# Minibinder design against ribosomal protein uL23

The target was uL23, a protein of the large ribosomal subunit, from Candidatus Roizmanbacteria.

Target sequence: MTNIILKSPVVTEKATALAQKNVYAFIVSLLATKDQIRNAVESYYGVKVGSIRITIRKGKVQRVGKRMVPKLVANKKIAYITVTKGSISLFPKA

Starting design, a 75-residue helical minibinder: GGGDDDDLDRVRDFVNLLVDAAMDILDSGGGDIEAIEASIAIIRALARRYPELREEAEDAIEILELIIDLIRESS

Folding the sequences together gives this model.
């Protein structure tokens, strides 16, 4: 269940700046609730989560192949997670 | 228009776009806090018109305020 909730961390320069404020961005399951995300992060990383903010990056129609067939790129749900105790290492490599 | 599903999706997309734009400003080294503050004002207005998006709008505003704080600290 926890693996299904947290798909991957967002590791960008923007994410590095957020980490200065103990805010960590994750791509999460589209079905995940804030409670599920909190439980997954606290359990997996051993931290305490304060607040969770969610944005959804809507997929867009892309034309693929030489026939220009429309294809919908899947939506991504991004959770911005504030940690109040502990820290998360988002950058095992830069 | 209010209440149209297509309208809500477009408003949601716009709110997310404003957050992305603010992240780009932060990544570029900051500087344009006024644009981010304008985005917050827009999102507040949209939240009043589209109550269905209130939670998403509040989340977006809090992210934008965090970005402003980070930019001010780095200047």
């Amino acid at each position: 269940m926890t693996n299904i909730i947290l798909k991957s961390p967002v590791v960008t320069e923007k994410a590095t700046a957020l980490a200065q404020k103990n805010v960590y961005a994750f791509i999460v399951s589209l079905l995940a609730t804030k409670d599920q995300i909190r439980n997954a992060v606290e359990s997996y990383y051993g931290v305490k989560v304060g607040s969770i903010r969610i944005t959804i990056r809507k997929g867009k129609v892309q034309r693929v192949g030489k026939r220009m067939v429309p294809k919908l790129v899947a939506n991504k749900k991004i959770a911005y997670i504030t940690v109040t105790k502990g820290s998360i290492s988002l950058f095992p490599k830069a | 228009g209010g209440g149209d599903d297509d309208d809500l999706d477009r408003v949601r997309d716009f709110v997310n776009l404003l957050v992305d734009a603010a992240m780009d400003i932060l990544d570029s080294g900051g500087g344009d806090i006024e644009a981010i503050e304008a985005s917050i004002a827009i999102i507040r207005a949209l939240a009043r018109r589209y109550p269905e998006l209130r939670e998403e709008a509040e989340d977006a505003i809090e992210i934008l305020e965090l970005i402003i704080d980070l930019i001010r600290e780095s200047s």

The site combined a target helix, carrying Glu13, Lys14, Ala17, Leu18 and Lys21, with strands bearing Val23, Arg53 through Arg57, and Tyr80. Lys34 and the loop residues Lys58 and Lys60 added to its positive charge. The binder faced this surface with helices 1 and 3.

All structures and changes in binding described here were computed, not measured. Each trial was compared with the parent sequence, meaning the best design up to that point. Mutations always refer to the binder.

## 1. Met23Leu + Glu37Gln

Met23Leu + Glu37Gln was predicted to impair binding and was dropped. In helix 1, Met23 had rested against target Lys14 and Tyr80, while Glu37 in helix 2 had no lasting contact. The variant could not be placed reliably on the target, leaving the role of each mutation unclear.

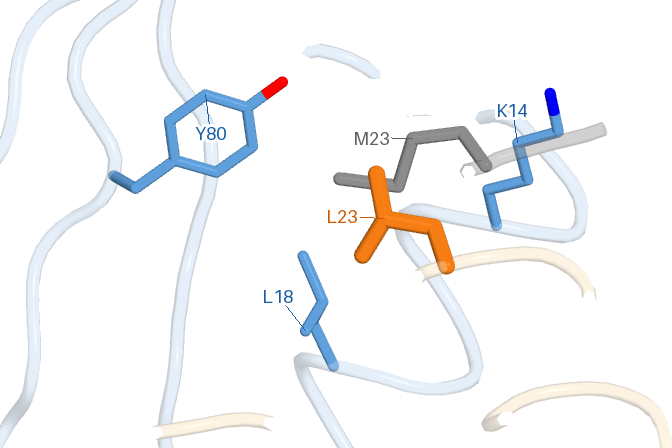
Met23Leu is shown with the old side chain in gray, the new one in orange, and target Lys14, Leu18 and Tyr80 in blue. The close-ups each come from a single predicted structure, whose polar contacts are dashed; the description keeps to bonds found in a majority of the models.

## 2. Asp27Glu + Leu70Phe

Asp27Glu + Leu70Phe ranked lower, so the starting design remained the parent sequence. Asp27 in helix 1 had touched target Lys14, close to the like charge of Glu13. Leu70 in helix 3 had covered target Ala17, Leu18 and Lys21. Both replacements kept the chemical character and added size, but no dependable pose emerged to explain the result.

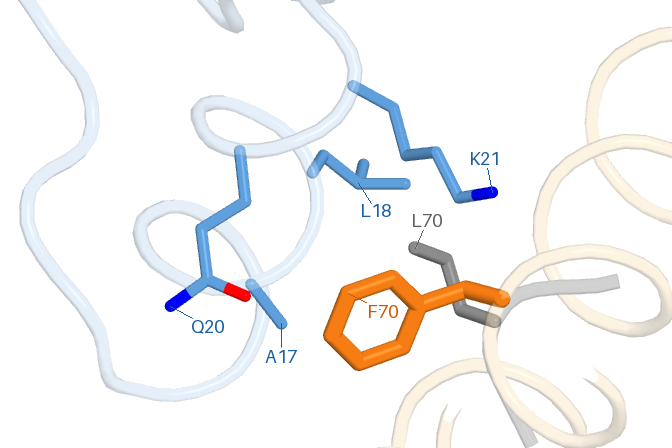
Leu70Phe is shown with target Ala17, Leu18, Gln20 and Lys21.

## 3. Ile63Leu + Leu70Phe

With Ile63Leu + Leu70Phe, predicted binding was stronger, and both mutations were carried forward. Leu63 in helix 3 kept isoleucine's contacts with target Arg53 and Tyr80. Phe70 still met target Leu18 and Lys21 but exchanged Ala17 for Val23, a nonpolar patch that plausibly suited a broad ring.

Elsewhere, binder Arg12, Asn16 and Asp24 gained packing against target Ile56, Arg57 and Lys14, respectively. Binder Glu55 lost its salt bridge to target Lys34, and binder Leu66 drew back from target Val23. The interface seemed to have resettled. Since Phe70 had also appeared in trial 2, its effect may have depended on the accompanying mutation.

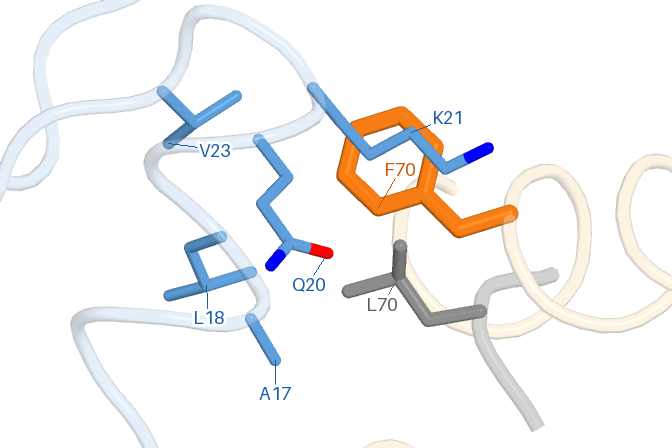
Leu70Phe is shown with target Ala17, Leu18, Gln20, Lys21 and Val23.

## 4. Met23Leu + Asp27Glu

Met23Leu + Asp27Glu was predicted to be beneficial and joined the parent sequence. Leu23 retained methionine's packing against target Lys14 and Leu18 but gave up Tyr80. Glu27, like the aspartate before it, lay against target Glu13 despite their shared charge.

These contacts offered no clear explanation, although leucine's lower flexibility may have helped. Both mutations had belonged to lower-ranking pairs in trials 1 and 2, so a failed combination did not rule out its members.

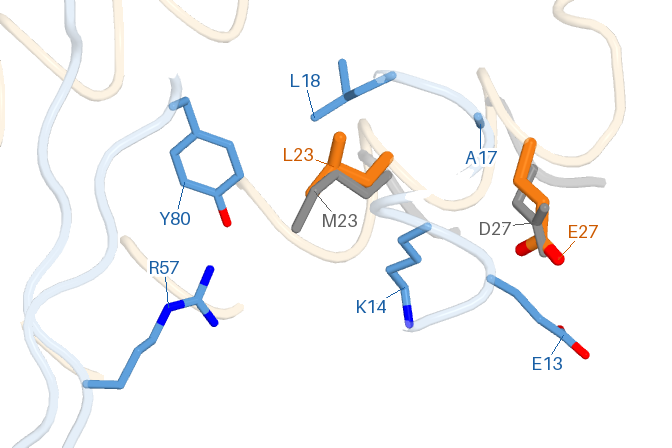
Met23Leu and Asp27Glu are shown with target Glu13, Lys14, Ala17, Leu18, Arg57 and Tyr80.

## 5. Asn16Phe + Leu23Tyr

Asn16Phe + Leu23Tyr ranked far lower and was discarded. Asn16 in helix 1 had hydrogen-bonded to the backbone of target Ile56 and touched Arg57. Phenylalanine cannot make that side-chain bond, and tyrosine may have been too large for Leu23's place beside target Lys14 and Leu18. Without a trustworthy pose, both explanations remained tentative.

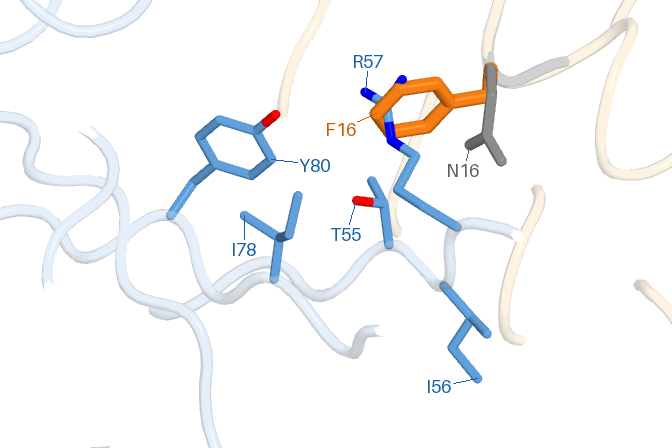
Asn16Phe is overlaid on the earlier design's pose, with target Thr55, Ile56, Arg57, Ile78 and Tyr80.

## 6. Leu23Lys + Gly31Ser + Glu62Asp + Phe70Leu

Predicted binding was much weaker with Leu23Lys + Gly31Ser + Glu62Asp + Phe70Leu, and none was kept. The variant's placement was uncertain. Lys23 would have brought positive charge next to target Lys14, while Leu70 removed the ring that had reached target Val23. Asp62 shortened a helix 3 side chain that had formed a salt bridge with target Arg53. Gly31, in a loop, had made no steady contact.

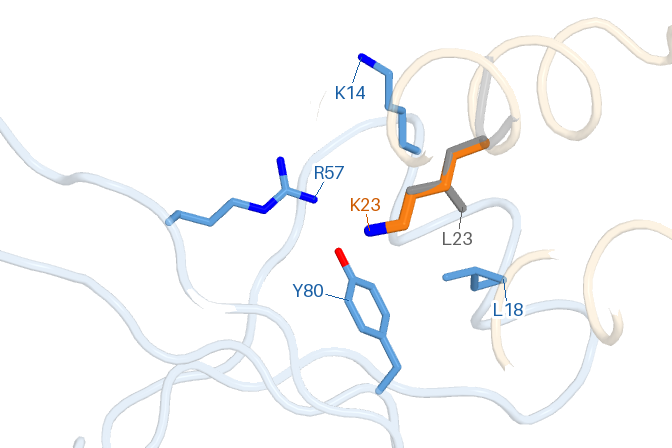
Leu23Lys is overlaid on the earlier design's pose, with target Lys14, Leu18, Arg57 and Tyr80.

## 7. Leu23Ala + Ala41Arg + Glu62Asp + Ser74Asp

Leu23Ala + Ala41Arg + Glu62Asp + Ser74Asp was predicted to be strongly deleterious and was rejected. Ala23 still touched target Lys14 but no longer reached Leu18, and Asp62 lost both the packing and the salt bridge with target Arg53. At the end of helix 3, Asp74 replaced serine's hydrogen bond to target Lys21 with a salt bridge. Position 41 in helix 2 stayed out of contact. Lost packing may have outweighed the new charge pair.

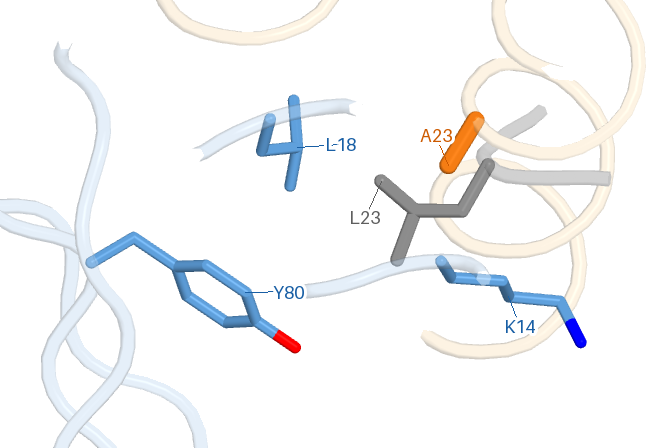
Leu23Ala is shown with target Lys14, Leu18 and Tyr80.

## 8. Arg12Gln + Glu56Lys

Arg12Gln + Glu56Lys ranked well below the parent sequence and was set aside. Gln12 in helix 1 kept arginine's contact with target Lys58 while removing the like-charge pairing. Lys56 in helix 3 touched target Ile56, as glutamate had, and binder Asp9 lost its packing against target Lys58. These small shifts hardly explained so large a drop. Reversing an acidic residue's charge near this basic surface may have contributed.

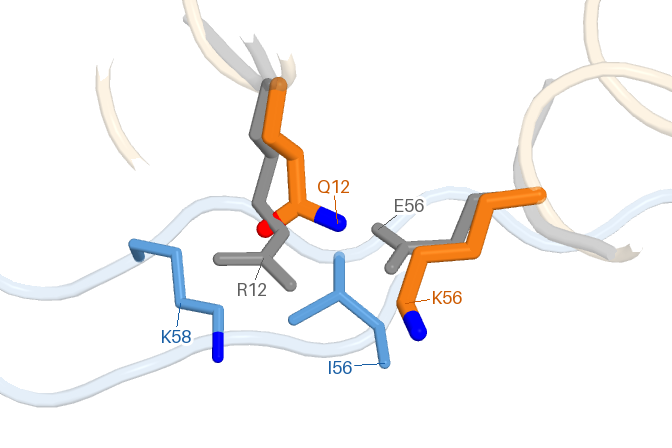
Arg12Gln and Glu56Lys are shown with target Ile56 and Lys58.

## 9. Asp9Glu + Asp24Ile

For Asp9Glu + Asp24Ile, both in helix 1, predicted binding was weaker, and the parent sequence stood. Glu9 preserved the packing and salt bridge with target Lys58. Ile24 still touched target Lys14 but could not pair with its charge as aspartate had. That missing salt bridge was the likeliest cause, though it was not tested alone.

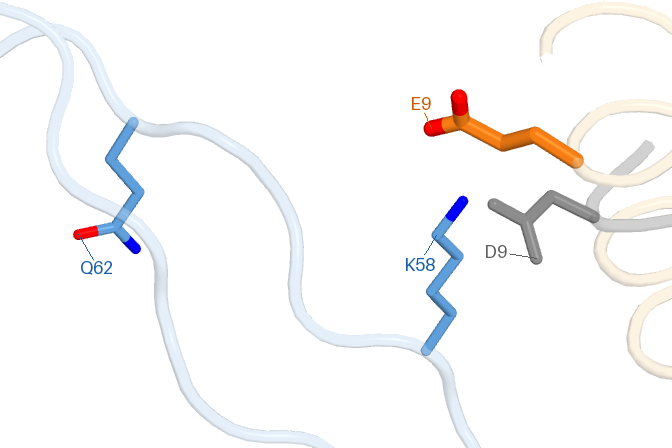
Asp9Glu is shown with target Lys58 and Gln62.

## 10. Glu27Arg + Glu56Pro + Asp59Arg + Glu62Val

Glu27Arg + Glu56Pro + Asp59Arg + Glu62Val was predicted to impair binding severely and went no further. No reliable complex was obtained. Asp59 in helix 3 had formed a salt bridge with target Lys34, touched Arg53 and hydrogen-bonded to the Ile54 backbone. Arginine there would have faced positive charges instead of complementing them.

Val62 removed the acid paired with target Arg53, and Pro56, beside target Ile56, risked distorting helix 3. Arg27 might have paired with target Glu13, but any such benefit was hidden.

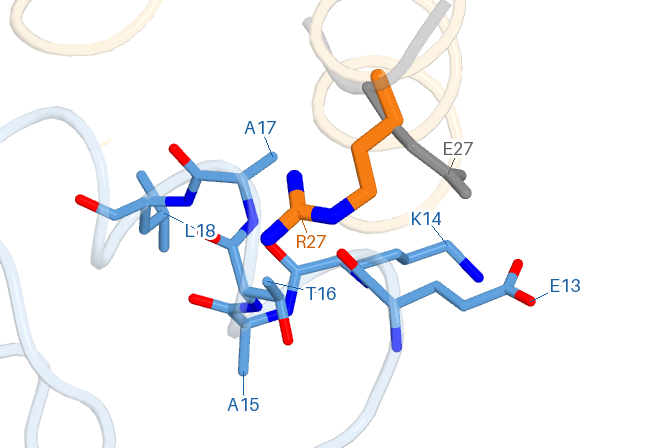
Glu27Arg is overlaid on the earlier design's pose, with target Glu13 through Leu18.

## 11. Leu23Tyr + Glu27Leu + Asp59Asn + Leu66Ala

Leu23Tyr + Glu27Leu + Asp59Asn + Leu66Ala ranked much lower and was not retained. The pose was again unresolved. Asn59 lacked the charge needed for the salt bridge to target Lys34, and Tyr23 added bulk beside target Lys14 and Leu18. Leu27 removed the like charge near target Glu13 without rescuing the variant. Leu66 in helix 3 had only grazed target Val23, Arg53 and Thr82, so alanine had little direct contact to lose.

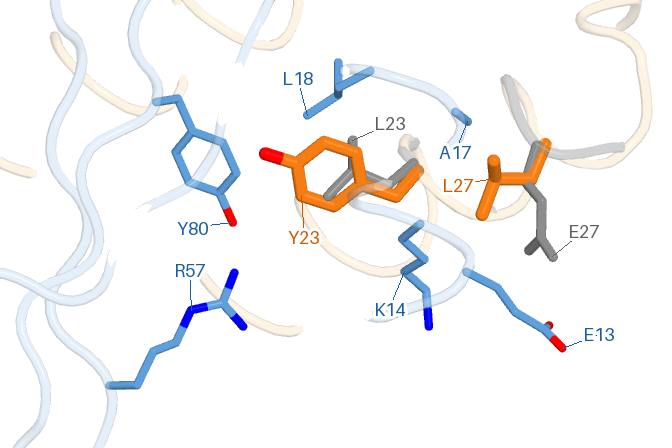
Leu23Tyr and Glu27Leu are overlaid on the earlier design's pose, with target Glu13, Lys14, Ala17, Leu18, Arg57 and Tyr80.

## 12. Leu23Val + Ser74Tyr

Leu23Val + Ser74Tyr made predicted binding far weaker, and both were dropped. Valine is shorter than leucine and less suited to helices, so it may have fitted poorly against target Lys14 and Leu18. Tyrosine put a large ring where serine had hydrogen-bonded to target Lys21. The variant's position was too uncertain to confirm either effect.

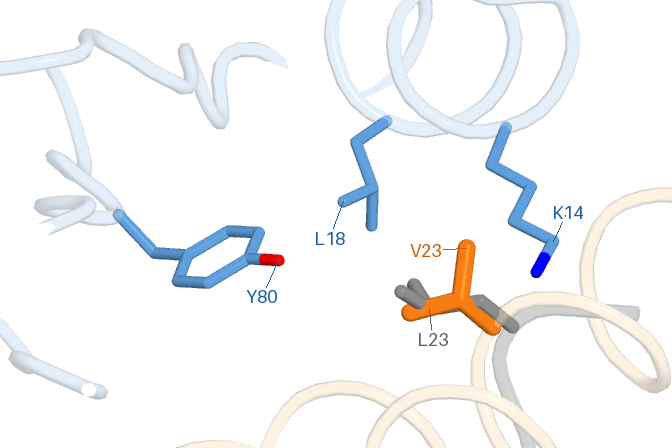
Leu23Val is shown with target Lys14, Leu18 and Tyr80.

## 13. Asn16Asp + Leu23Phe + Asp59Glu + Leu63Ile

Asn16Asp + Leu23Phe + Asp59Glu + Leu63Ile was predicted to be highly deleterious, leaving the parent sequence unchanged. No credible pose was found. Asp16 lacked the amide that could donate a hydrogen bond to the target Ile56 backbone, and Glu59 lengthened a side chain that had met both target Lys34 and the Ile54 backbone. Phe23 added bulk near target Leu18, while Ile63 restored the starting residue beside target Arg53 and Tyr80. These modest changes may together have spoiled the fit.

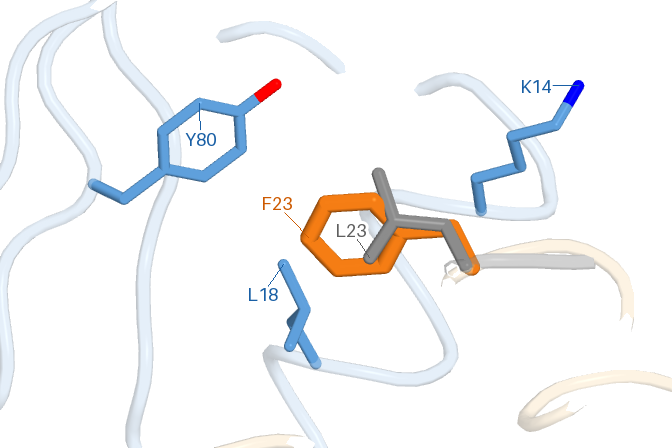
Leu23Phe is overlaid on the earlier design's pose, with target Lys14, Leu18 and Tyr80.

## 14. Asp13Ile + Phe70Asn

Asp13Ile + Phe70Asn ranked far lower and was abandoned. Asp13 in helix 1 had only brushed target Lys58, whereas Phe70 had covered target Leu18, Lys21 and Val23. A small polar asparagine seemed a poor substitute for that ring, although removing an acid may also have mattered. The variant could not be positioned with confidence.

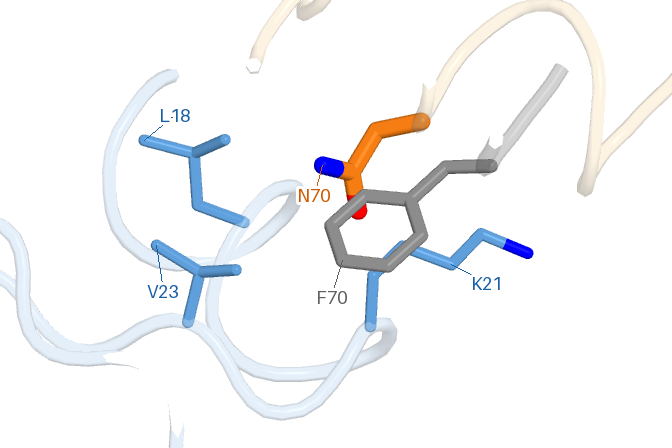
Phe70Asn is shown with target Leu18, Lys21 and Val23.

## 15. Asp4Ser + Arg12Tyr + Val19Ile + Glu62Asp

Asp4Ser + Arg12Tyr + Val19Ile + Glu62Asp was predicted to improve binding, and all four entered the parent sequence. Tyr12 lay against target Ile56 and Lys58 without arginine's like charge. Ile19 in helix 1 reached target Thr55, which the shorter valine had not steadily touched. Asp62 kept its packing against target Arg53 but lost the salt bridge, and position 4 remained out of contact.

The added packing plausibly drove the gain, though no mutation was isolated. Glutamine had also removed the charge at position 12 in trial 8, so neutrality alone did not guarantee improvement.

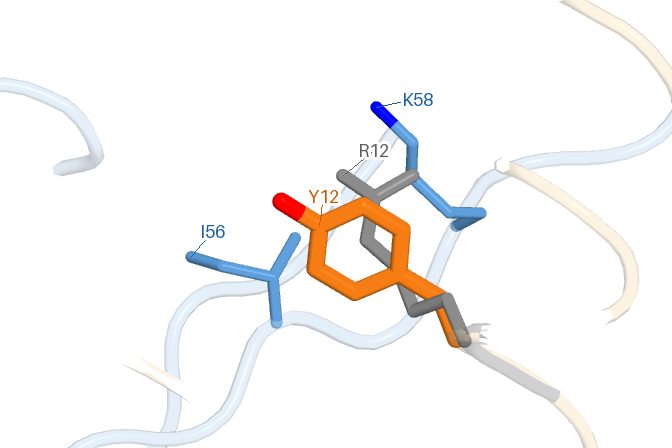
Arg12Tyr is shown with target Ile56 and Lys58.

## 16. Ile19Lys + Leu23Tyr + Leu26Lys + Leu63Gln

With Ile19Lys + Leu23Tyr + Leu26Lys + Leu63Gln, predicted binding was much weaker, and the set was discarded. Ile19 had touched target Thr55, Leu23 target Lys14 and Leu18, Leu26 in helix 1 target Ala17, and Leu63 target Arg53 and Tyr80. The mutations made this greasy face more polar and added positive charge opposite a basic site. That probably disrupted packing, but there was no reliable pose to inspect.

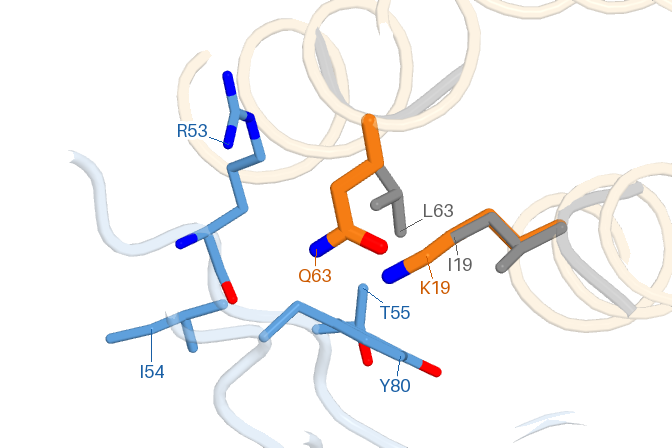
Leu63Gln and Ile19Lys are overlaid on the earlier design's pose, with target Arg53, Ile54, Thr55 and Tyr80.

## 17. Leu18Asn + Ser74Asp

Leu18Asn + Ser74Asp ranked higher and was carried forward. Binder position 18 in helix 1 made no steady target contact before or after. Asp74 turned serine's hydrogen bond with target Lys21 into a salt bridge, the most apparent reason for the gain, although an indirect effect of Asn18 remained possible. With Asp62 and Asp74 both now accepted, suspicion for trial 7 shifted toward Ala23 or Arg41.

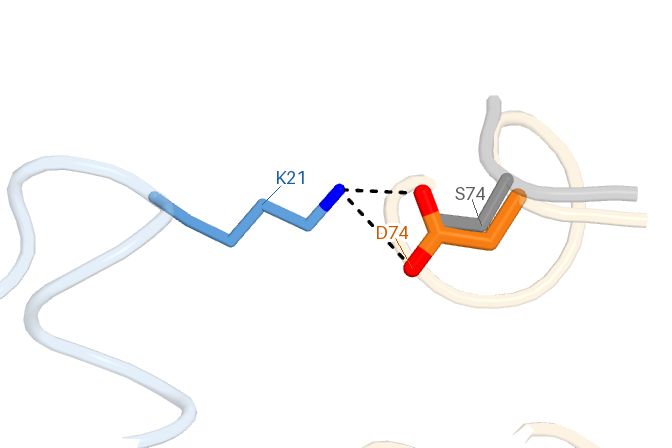
Ser74Asp is shown with target Lys21.

## 18. Glu58Asp + Ala60Ile

Glu58Asp + Ala60Ile, both in helix 3, was predicted to be deleterious and was not kept. Binder position 58 had no steady contact in either form. Ile60 gained packing against target Thr55, which alanine had not reached, while binder Asp9 lost its packing against target Lys58. The extra bulk may have shifted the helices, but the contacts did not settle the cause.

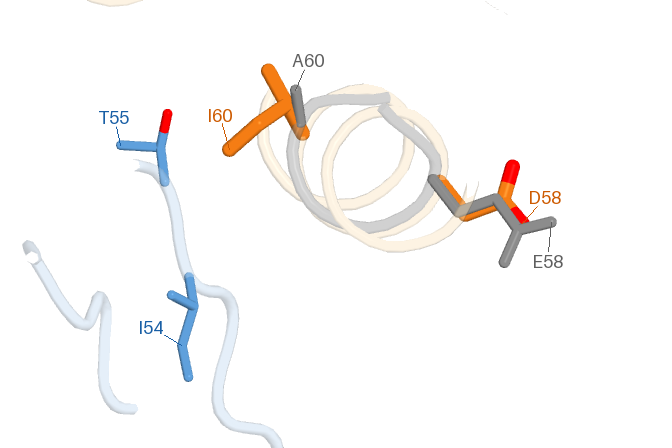
Ala60Ile and Glu58Asp are shown with target Ile54 and Thr55.

## The final design and what the target favored

The best design came from trial 17. It ranked far above the start and had a confidently predicted interface. It carried Asp4Ser + Arg12Tyr + Leu18Asn + Val19Ile + Met23Leu + Asp27Glu + Glu62Asp + Ile63Leu + Leu70Phe + Ser74Asp.

Final sequence: GGGSDDDLDRVYDFVNLNIDAALDILESGGGDIEAIEASIAIIRALARRYPELREEAEDAIDLLELIIDFIREDS

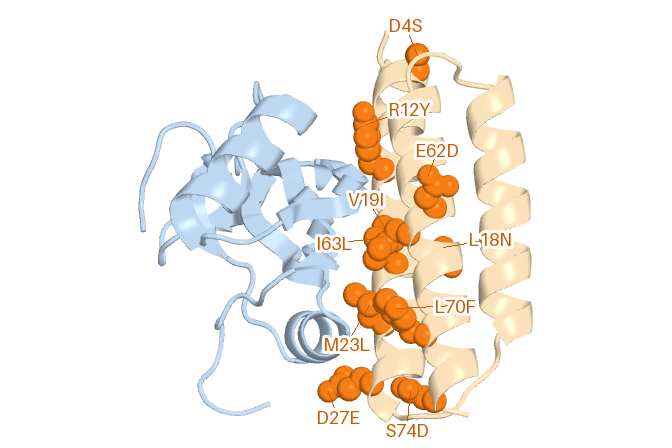
The final complex is shown with the target in pale blue, the binder in pale orange, and side chains that differ from the start as orange spheres.

The predictions favored a nonpolar center on the binder. Leu23, Leu26 and Phe70 covered the target helix around Lys14, Ala17 and Leu18, with Phe70 extending to Val23. Along the target strands, binder Tyr12 met Ile56, Ile19 met Thr55, and Leu63 met Arg53 and Tyr80. Position 23 appeared to want a medium-sized aliphatic side chain: every variant with a smaller, aromatic or charged residue there ranked far lower, though always alongside other mutations.

Around that center, the predictions favored acids facing the target's bases. Binder Asp9 paired with target Lys58, Asp13 with Lys60, Asp20 with Arg57, Asp24 with Lys14, Asp59 with Lys34, and Asp74 with Lys21. Binder Asn16 and Asp59 also hydrogen-bonded to the target backbone at Ile56 and Ile54, and no variant replacing either ranked higher. The salt bridge from binder position 62 appeared dispensable, and the like charge at position 27 was tolerated.

The changes to avoid, as far as these combined mutations could show, were added positive charge on the binding face, polar replacements in the nonpolar center, and loss of the short polar side chains that bonded to the target backbone.